User: The target is a cupin type-2 domain-containing protein from Pseudomonadota: MALKKPAVKRPKTKTAGAVKGGNGRYQFTLARVKDVPAGTGYSTSHGGVVEGKRMLVGYIHKARGTGSRMHTHKNEQFNYVVRGTLVGSVNGKRVKAPAGTLIYIPAMAPHTLVAAPDDEDVIFIAIKDLSQGIIGKAVDGTMAGPHYEKGFAPRTMTK

The starting design is a 65-residue minibinder: QEKLKSEKEFQEYFDIFLAQVKQASEQTGLSPKKVAETYFEHQLSPTQQANKDELRKRFEKLLKQ

Predicted structure:
């Protein structure tokens, strides 16, 4: 069965649910921007996303002990870590980025970033060009889900 | 206040969910149903999580059409 697209007209953003800047909107409180999934299929990332014409900025949450599997995207990306510690790799080189660290991710560089389980939940500011929206693609091509450290996977959602 | 109070607000989040399911289905080649299962397990925003049962119900109804 094919999905029907609803008739509701959407804002012209590359990230589903992002807020578009311009046309009188020039100031945003990032923590209050509508929170949307930001790593579908490979990461626990979620947050508010603001898109301009050529760039996006995301205010992104990752619960500690959770994060991404190896993934890529067309965007060049910088992450500024506001809270917690991101651990993982970029282009095969290991990174450990506590608050105050800037991480650079070249376009199409394979990377994985996990919120360290022994620090607080991560907040980081993602800054990307708009060659695509905020959500990339797992290197293995699957929707196998996010990375969870031992003991951090969500409980079964049966009730 | 994460529980949605109006049909208009709910429809906005449902449209976001559908757009992301469609994009991921196209990228992976997996069916929309399989993609949505990952969403319901892991990927919903806090507001979508608070409204998960209704999102699932409406999505499953679309699949049956």
């Amino acid at each position: 069965m094919a999905l029907k697209k609803p008739a509701v007209k959407r804002p012209k953003t590359k990230t589903a649910g992002a807020v578009k800047g311009g046309n009188g909107r020039y100031q945003f409180t990032l923590a209050r921007v509508k929170d949307v999934p930001a790593g579908t299929g490979y990461s626990t990332s979620h947050g508010g996303v603001v898109e301009g014409k050529r760039m996006l900025v995301g205010y992104i949450h990752k619960a500690r002990g959770t994060g991404s599997r190896m993934h890529t995207h067309k965007n060049e990306q910088f992450n500024y870590v506001v809270r917690g510690t991101l651990v993982g790799s970029v282009n095969g080189k290991r990174v450990k980025a506590p608050a105050g660290t800037l991480i650079y991710i070249p376009a199409m560089a394979p990377h994985t970033l996990v919120a360290a389980p022994d620090d607080e939940d991560v907040i980081f500011i993602a800054i990307k060009d708009l060659s695509q929206g905020i959500i990339g693609k797992a290197v293995d091509g699957t929707m196998a889900g996010p990375h969870y450290e031992k003991g951090f996977a969500p409980r079964t959602m049966t009730k | 206040q994460e529980k949605l109070k109006s049909e208009k607000e709910f429809q906005e989040y449902f449209d976001i969910f559908l757009a992301q399911v469609k994009q991921a289905s196209e990228q992976t080649g997996l069916s929309p149903k399989k993609v949505a299962e990952t969403y319901f397990e892991h990927q919903l925003s806090p507001t979508q999580q608070a409204n998960k049962d209704e999102l699932r119900k409406r999505f499953e109804k679309l699949l049956k059409q």

How does it sit?

Expert: The structures and binding effects here all come from computational prediction, not measurement. The binder has three helices and mostly meets target loops. On its first helix, Ile16 rests against target Ala16, Gly17 and Val36, and Gln20 hydrogen-bonds to target Thr40 and the Pro37 backbone. Binder Ala24, Thr28, Leu30, Val35 and Thr38 surround target Met143. This design is the incumbent until a candidate beats it.

User: What do the binder mutations p.Ser45Asn and p.Phe59Gln do?

Expert: Loop residue Ser45 lies against target Pro37, and Phe59 grazes target Leu3. The candidate is predicted to bind more weakly. It has no reliable pose, so contacts cannot explain the loss.

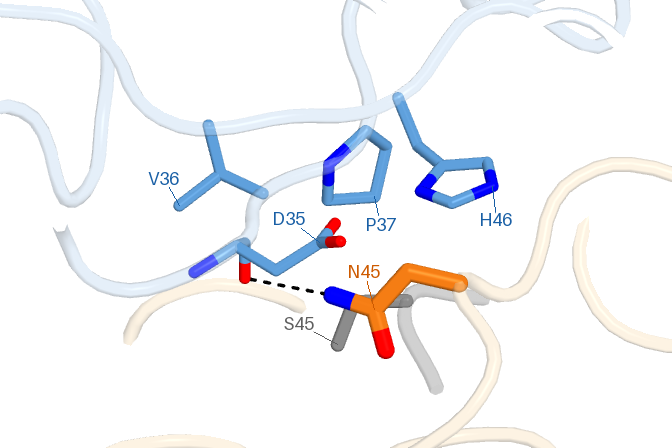
Binder p.Ser45Asn is shown near target Asp35, Val36 and Pro37, with the old side chain gray, the new one orange and target residues blue. Only one of the repeated predictions is pictured each time, with dashes for its possible hydrogen bonds; the description keeps to bonds found in a majority of the models.

User: How about p.Glu12Tyr, p.Ile16Glu and p.Val21Phe?

Expert: In the first helix, Glu12 forms a salt bridge with target Lys34, Ile16 covers the patch around target Val36, and Val21 has no steady partner. This version is predicted to bind much more weakly, and its placement is uncertain. Losing the bridge and putting a charge against nonpolar surface could both hurt.

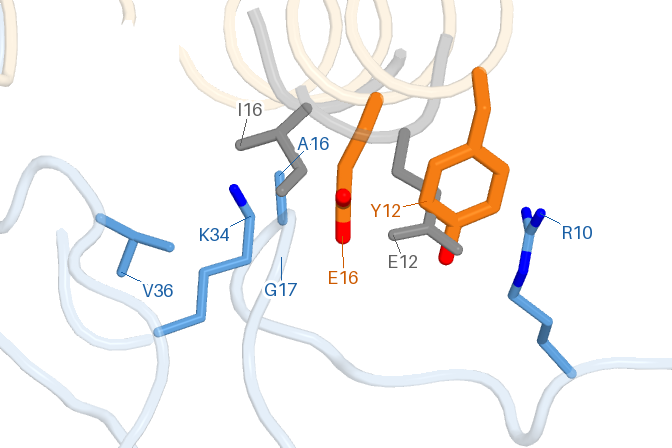
Binder p.Ile16Glu and p.Glu12Tyr appear with target Ala16, Gly17, Lys34 and Val36.

User: And p.Ile16Glu with p.Tyr39Phe?

Expert: Ile16 covers that same patch, while second-helix Tyr39 touches target Pro37 and hydrogen-bonds to target Thr40. Predicted binding is much weaker, with no dependable pose. Glutamate is again a suspect, but phenylalanine also lacks tyrosine's hydrogen-bonding hydroxyl.

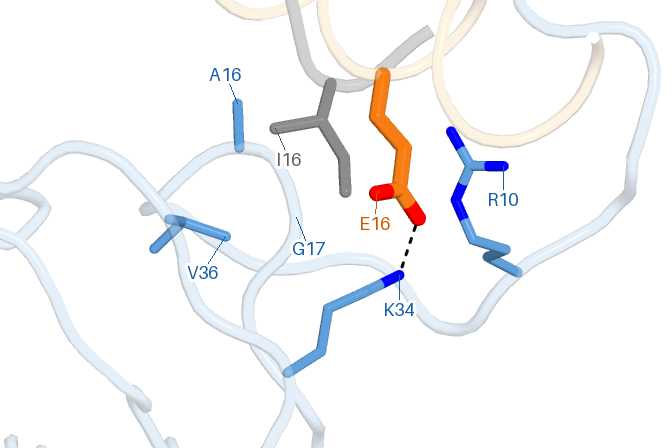
Binder p.Ile16Glu is drawn beside target Ala16, Gly17 and Val36.

User: What about p.Thr28Trp, p.Ser45Leu and p.Lys64Trp?

Expert: Thr28 meets target Met143, Ser45 meets target Pro37, and Lys64 makes no lasting contact. The candidate is predicted to bind far more weakly. Its pose is unresolved, though larger side chains may crowd the two contact sites.

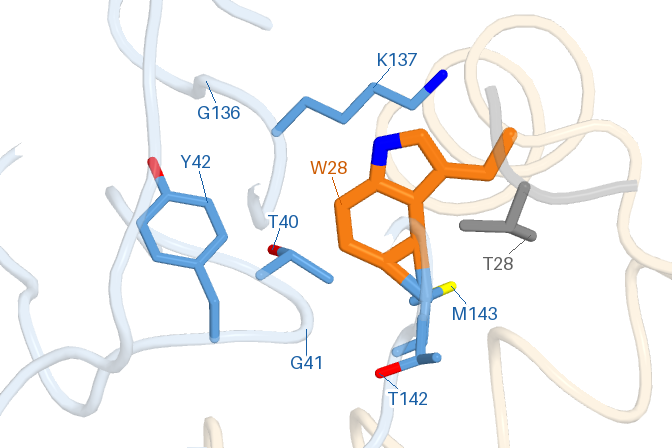
Binder p.Thr28Trp appears near target Gly41, Lys137 and Met143.

User: What happens with p.Leu44Ala and p.Ser45Ala?

Expert: Both loop residues touch target Pro37, Leu44 only lightly. The double mutant is predicted to bind more weakly and cannot be placed reliably. Trimming these side chains might alter the loop's shape.

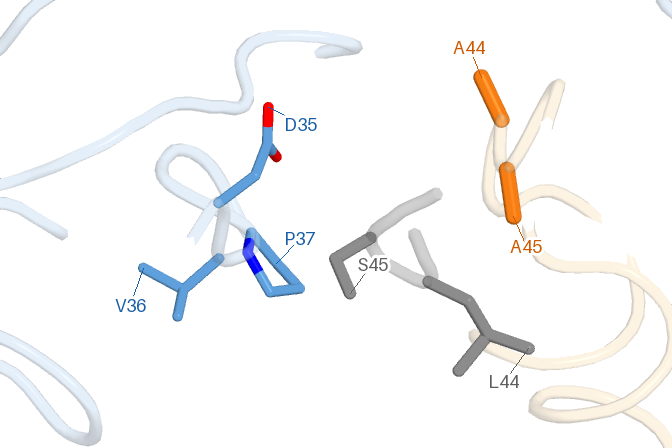
Binder p.Leu44Ala and p.Ser45Ala are overlaid on the earlier pose beside target Asp35, Val36 and Pro37.

User: And p.Asp15Tyr with p.Leu18Arg?

Expert: From the first helix, Asp15 contacts target Pro6 and Leu18 contacts target Leu3. The prediction is weaker binding. The new contacts are uncertain, but charged arginine may be a poorer neighbor for the target's leucine.

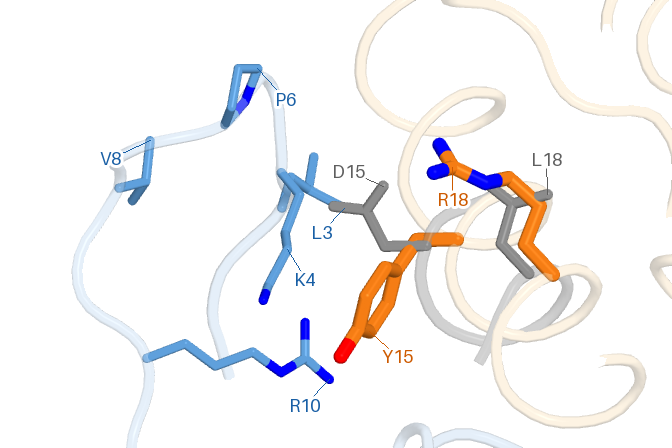
Binder p.Asp15Tyr and p.Leu18Arg are shown with target Leu3, Pro6 and Arg10.

User: How do p.Val35Ile and p.His42Met fare?

Expert: On the second helix, Val35 touches target Met143, while His42 sits against target Pro146 and Tyr148 and hydrogen-bonds to the latter. This candidate is predicted to bind more weakly, without a trustworthy pose. Losing histidine's polar ring is one possible cause.

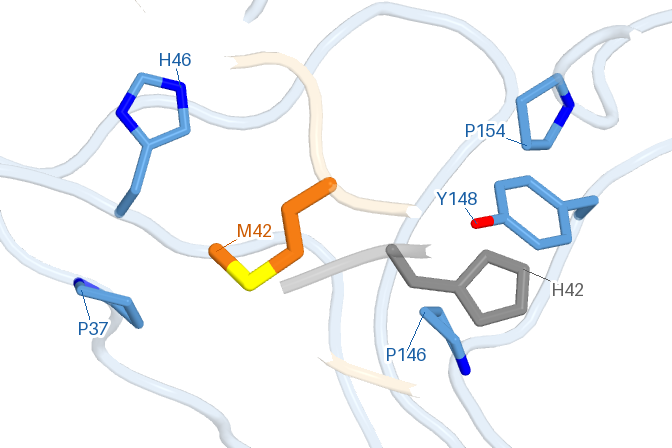
Binder p.His42Met is overlaid on the earlier pose near target Pro146 and Tyr148.

User: What of p.Gln20Met, p.Val21Asp and p.His42Trp?

Expert: Gln20 hydrogen-bonds to target Pro37 and Thr40, His42 to target Tyr148, and Val21 has no regular contact. Binding is predicted to be much weaker. No clear pose emerges, but disturbing two hydrogen-bonding sites at once is probably costly.

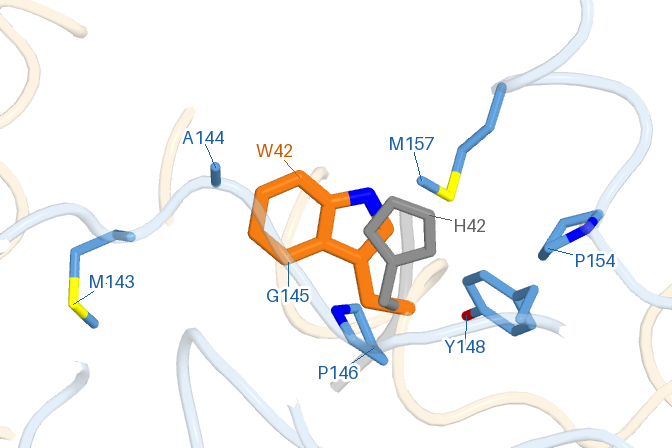
Binder p.His42Trp is drawn with target Gly145, Pro146 and Tyr148.

User: How about p.Tyr13Trp, p.Ala24Glu and p.Thr38Val?

Expert: Tyr13 brushes target Lys34 and Asp35. Ala24 and Thr38 touch target Met143, with Thr38 also hydrogen-bonding to its backbone. The candidate is predicted to bind much more tightly and becomes the incumbent.

Trp13 now lies against target Lys34 and Asp35. Glu24 hydrogen-bonds to the backbone of target Gly41 and touches target Ile135 and Met143. Val38 keeps its methionine contact without the hydrogen bond. The broader ring and longer glutamate plausibly reach surface their predecessors cannot, though no single mutation can take the credit.

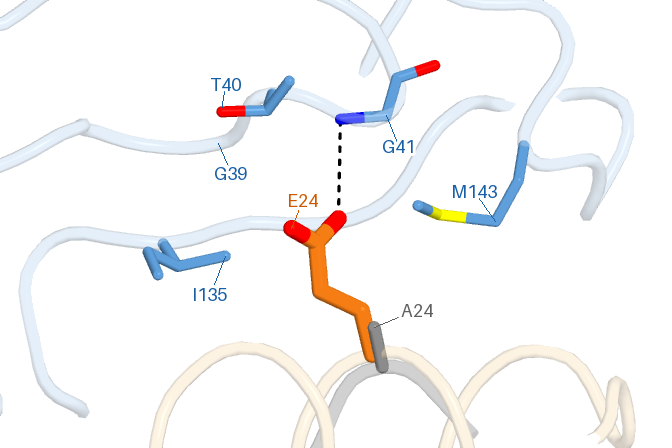
Binder p.Ala24Glu appears with target Gly41, Ile135 and Met143.

User: From there, what do p.His42Trp and p.Pro46Ser do?

Expert: His42 still bonds to target Tyr148, and third-helix Pro46 touches target Asp35 and His46. This pair is predicted to bind far more weakly, with uncertain placement. Tryptophan may be too bulky, and losing proline's rigidity may loosen the adjoining loop.

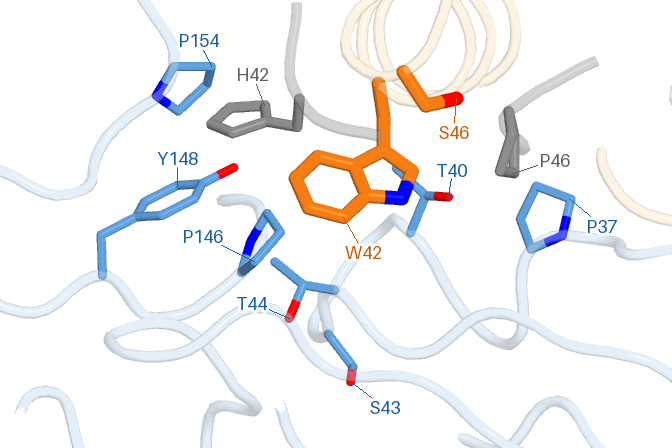
Binder p.His42Trp and p.Pro46Ser are overlaid on the earlier pose near target Pro37, Pro146 and Tyr148.

User: And p.Ile16Val with p.Lys52Ile?

Expert: Ile16 nestles among target Ala16, Gly17, Lys34 and Val36, while Lys52 just reaches target Thr156. Much weaker binding is predicted, and the pose is unreliable. Valine may underfill the site, although its effect is not isolated.

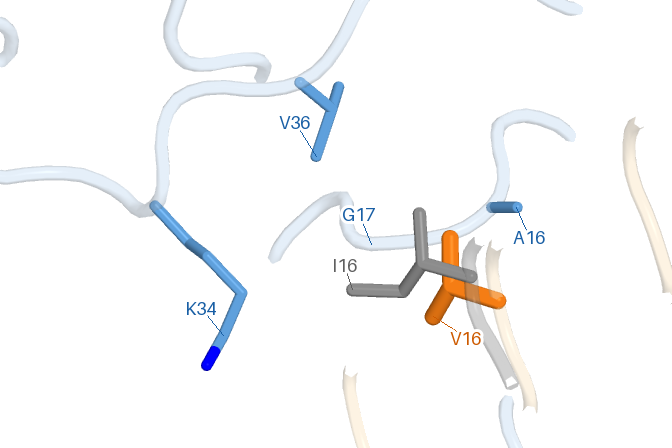
Binder p.Ile16Val is overlaid on the earlier pose beside target Ala16, Gly17, Lys34 and Val36.

User: What about p.Ile16Glu, p.Val38Phe and p.Glu41Leu?

Expert: Ile16 fills that site, Val38 touches target Met143, and Glu41's backbone hydrogen-bonds to target Thr156. The candidate is predicted to bind much more weakly, with no settled pose. Every candidate carrying Glu16 fares poorly, suggesting an unwelcome charge, though phenylalanine could also crowd the methionine.

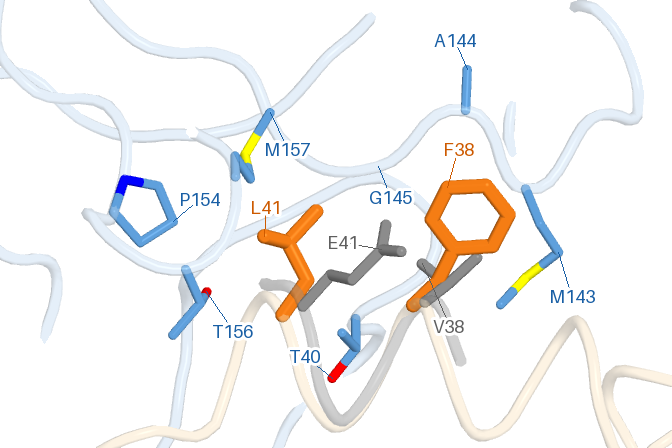
Binder p.Val38Phe and p.Glu41Leu are overlaid on the earlier pose near target Met143 and Thr156.

User: What follows from p.Trp13Tyr and p.Glu24Ala?

Expert: Trp13 contacts target Lys34 and Asp35, and Glu24 contacts target Gly41, Ile135 and Met143. With both reverted, the design is predicted to bind more weakly. Tyr13 retains only target Lys34, and Ala24 only target Met143. Binder Tyr39 and Gln43 gain hydrogen bonds, apparently without compensating. This supports Trp13 and Glu24 as a pair, without separating them.

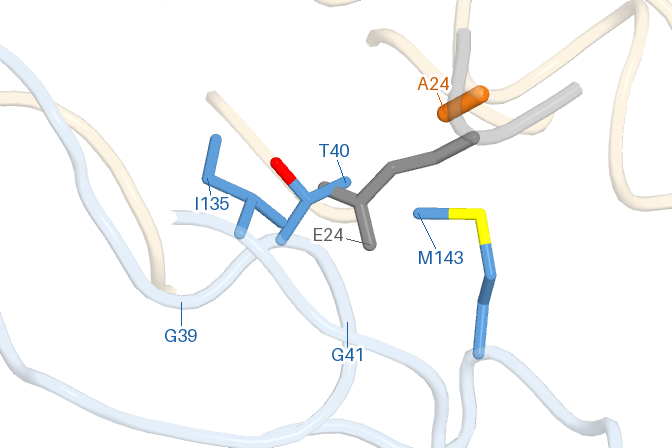
Binder p.Glu24Ala is shown with target Gly41, Ile135 and Met143.

User: And p.Ile16Val with p.Ser45Lys?

Expert: Both original residues touch target Val36. Ser45 also meets target Pro37 and hydrogen-bonds to the backbone of target Asp35. Predicted binding is far weaker. The new contacts are unresolved, but valine may again fall short, and long lysine may not fit serine's place.

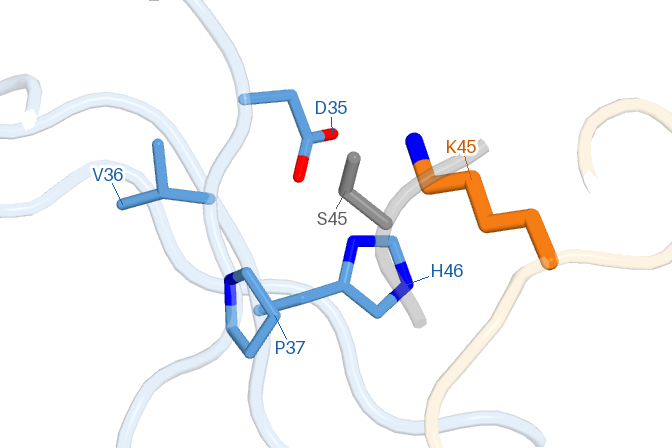
Binder p.Ser45Lys is overlaid on the earlier pose beside target Asp35, Val36 and Pro37.

User: How do p.Trp13Asn, p.His42Phe and p.Gln43His fare?

Expert: Trp13 rests on target Lys34 and Asp35, His42 bonds to target Tyr148, and loop residue Gln43 meets target Thr40 and Thr44. The candidate is predicted to bind much more weakly.

Asn13 has no steady partner. Phe42 keeps target Pro146 but loses Tyr148, and His43 bonds to the backbone of target Gly41. The binder shifts, losing Glu12's salt bridge and part of Ile16's packing, so the damage seems to spread beyond the mutated sites.

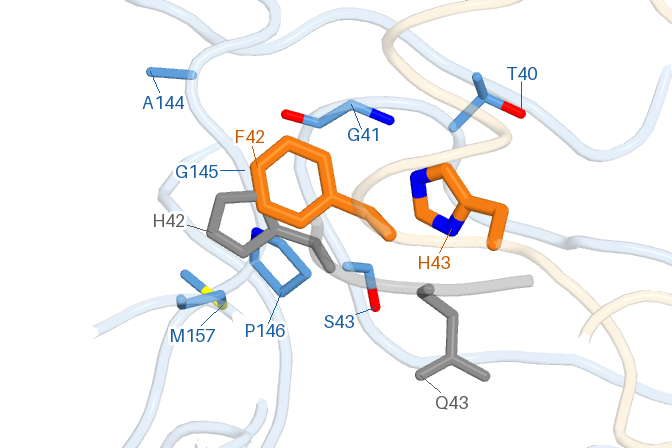
Binder p.His42Phe and p.Gln43His appear with target Thr40, Gly41, Pro146 and Met157.

User: What about p.Gln43Met and p.Gln48Leu?

Expert: Gln43 touches target Thr40 and Thr44, bonding to the former through its own backbone, while third-helix Gln48 skims target Pro37. This candidate is predicted to bind more tightly and becomes the incumbent.

Leu48 settles against target Pro37, whereas Met43 only grazes target Pro37 and Thr40. Binder Leu44 gains contact with target His46, and Glu12's salt bridge disappears. Better nonpolar packing may outweigh the lost polar contacts, though neither mutation is tested alone.

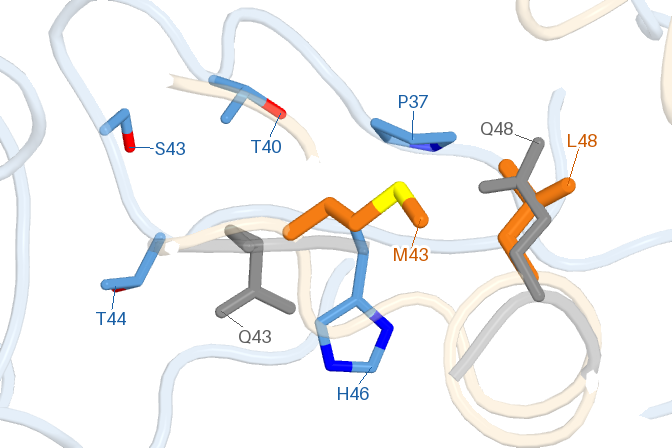
Binder p.Gln43Met and p.Gln48Leu are drawn with target Pro37, Thr40 and His46.

User: What do p.Glu24Ala, p.His42Thr and p.Leu44Ser do to that design?

Expert: Glu24 now bonds to the backbones of target Thr40 and Gly41, His42 bonds to target Tyr148, and Leu44 touches target Thr44 and His46. The result is predicted to bind far more weakly.

Ala24 keeps only target Met143, and Thr42 loses target Tyr148. Ser44 gains a bond to the backbone of target Thr44, but binder Gln23 and Gln27 lose theirs to target Ile135 and Gly136. The combined losses probably outweigh that gain.

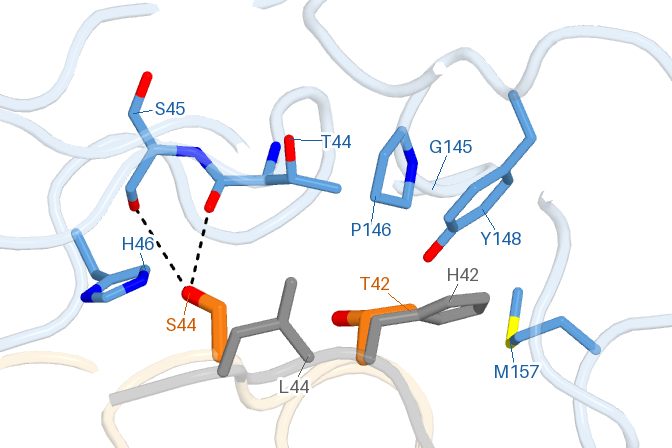
Binder p.His42Thr and p.Leu44Ser appear with target Thr44, His46, Pro146 and Tyr148.

User: And p.Trp13Glu, p.Val38Ser and p.Ser45Tyr?

Expert: Trp13 covers target Lys34 through Val36, Val38 touches target Met143, and Ser45 bonds to the backbone of target Asp35. The candidate is predicted to bind much more weakly, with no convincing pose. Replacing two packing residues with polar ones while enlarging the serine could disrupt all three sites.

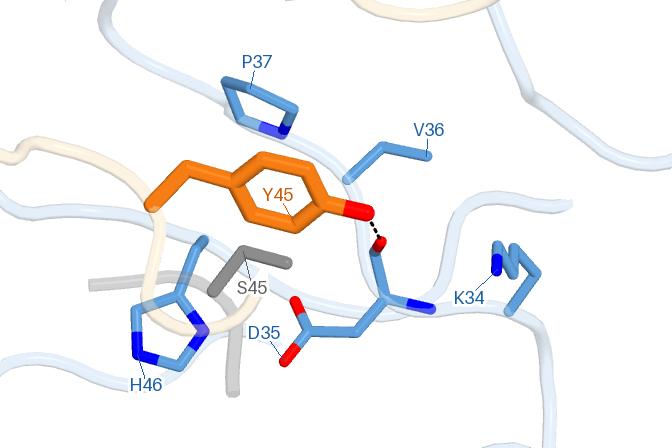
Binder p.Ser45Tyr is shown near target Asp35, Val36 and Pro37.

User: Which design is best overall?

Expert: The incumbent carrying p.Tyr13Trp, p.Ala24Glu, p.Thr38Val, p.Gln43Met and p.Gln48Leu has a confidently modelled interface and is predicted to bind much more tightly than the start. Its sequence is: QEKLKSEKEFQEWFDIFLAQVKQESEQTGLSPKKVAEVYFEHMLSPTLQANKDELRKRFEKLLKQ

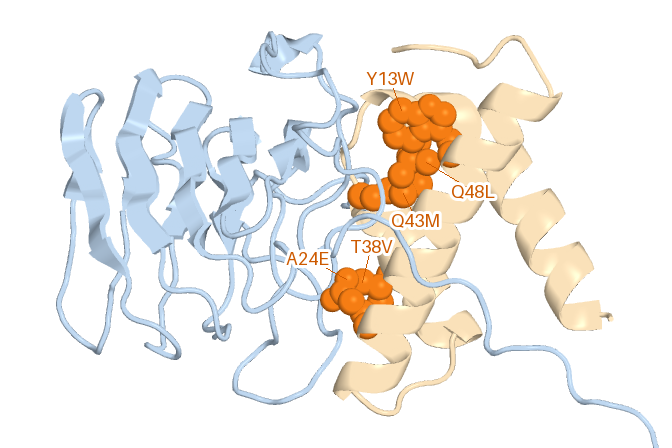
The final complex shows the target in pale blue and the binder in pale orange, with side chains that differ from the start as orange spheres.

User: What does this target want from a binder?

Expert: The predictions favor close packing along target Lys34 through Pro37, using a broad aromatic at binder position 13, isoleucine at 16 and leucine at 48. Around target Met143, they favor keeping the compact, largely nonpolar cradle of binder Thr28, Leu30, Val35 and Val38, with Tyr39 alongside.

The favored polar contacts mostly address the target's backbone, through binder Gln20, Gln23, Glu24, Gln27 and the small Ser45. Binder His42 offers target Tyr148 both a ring and a hydrogen bond.

The predictions disfavor charging or shortening Ile16, putting small or acidic polar residues at 13, and replacing His42 or Ser45. Because those binder mutations always come with others, each preference remains an inference.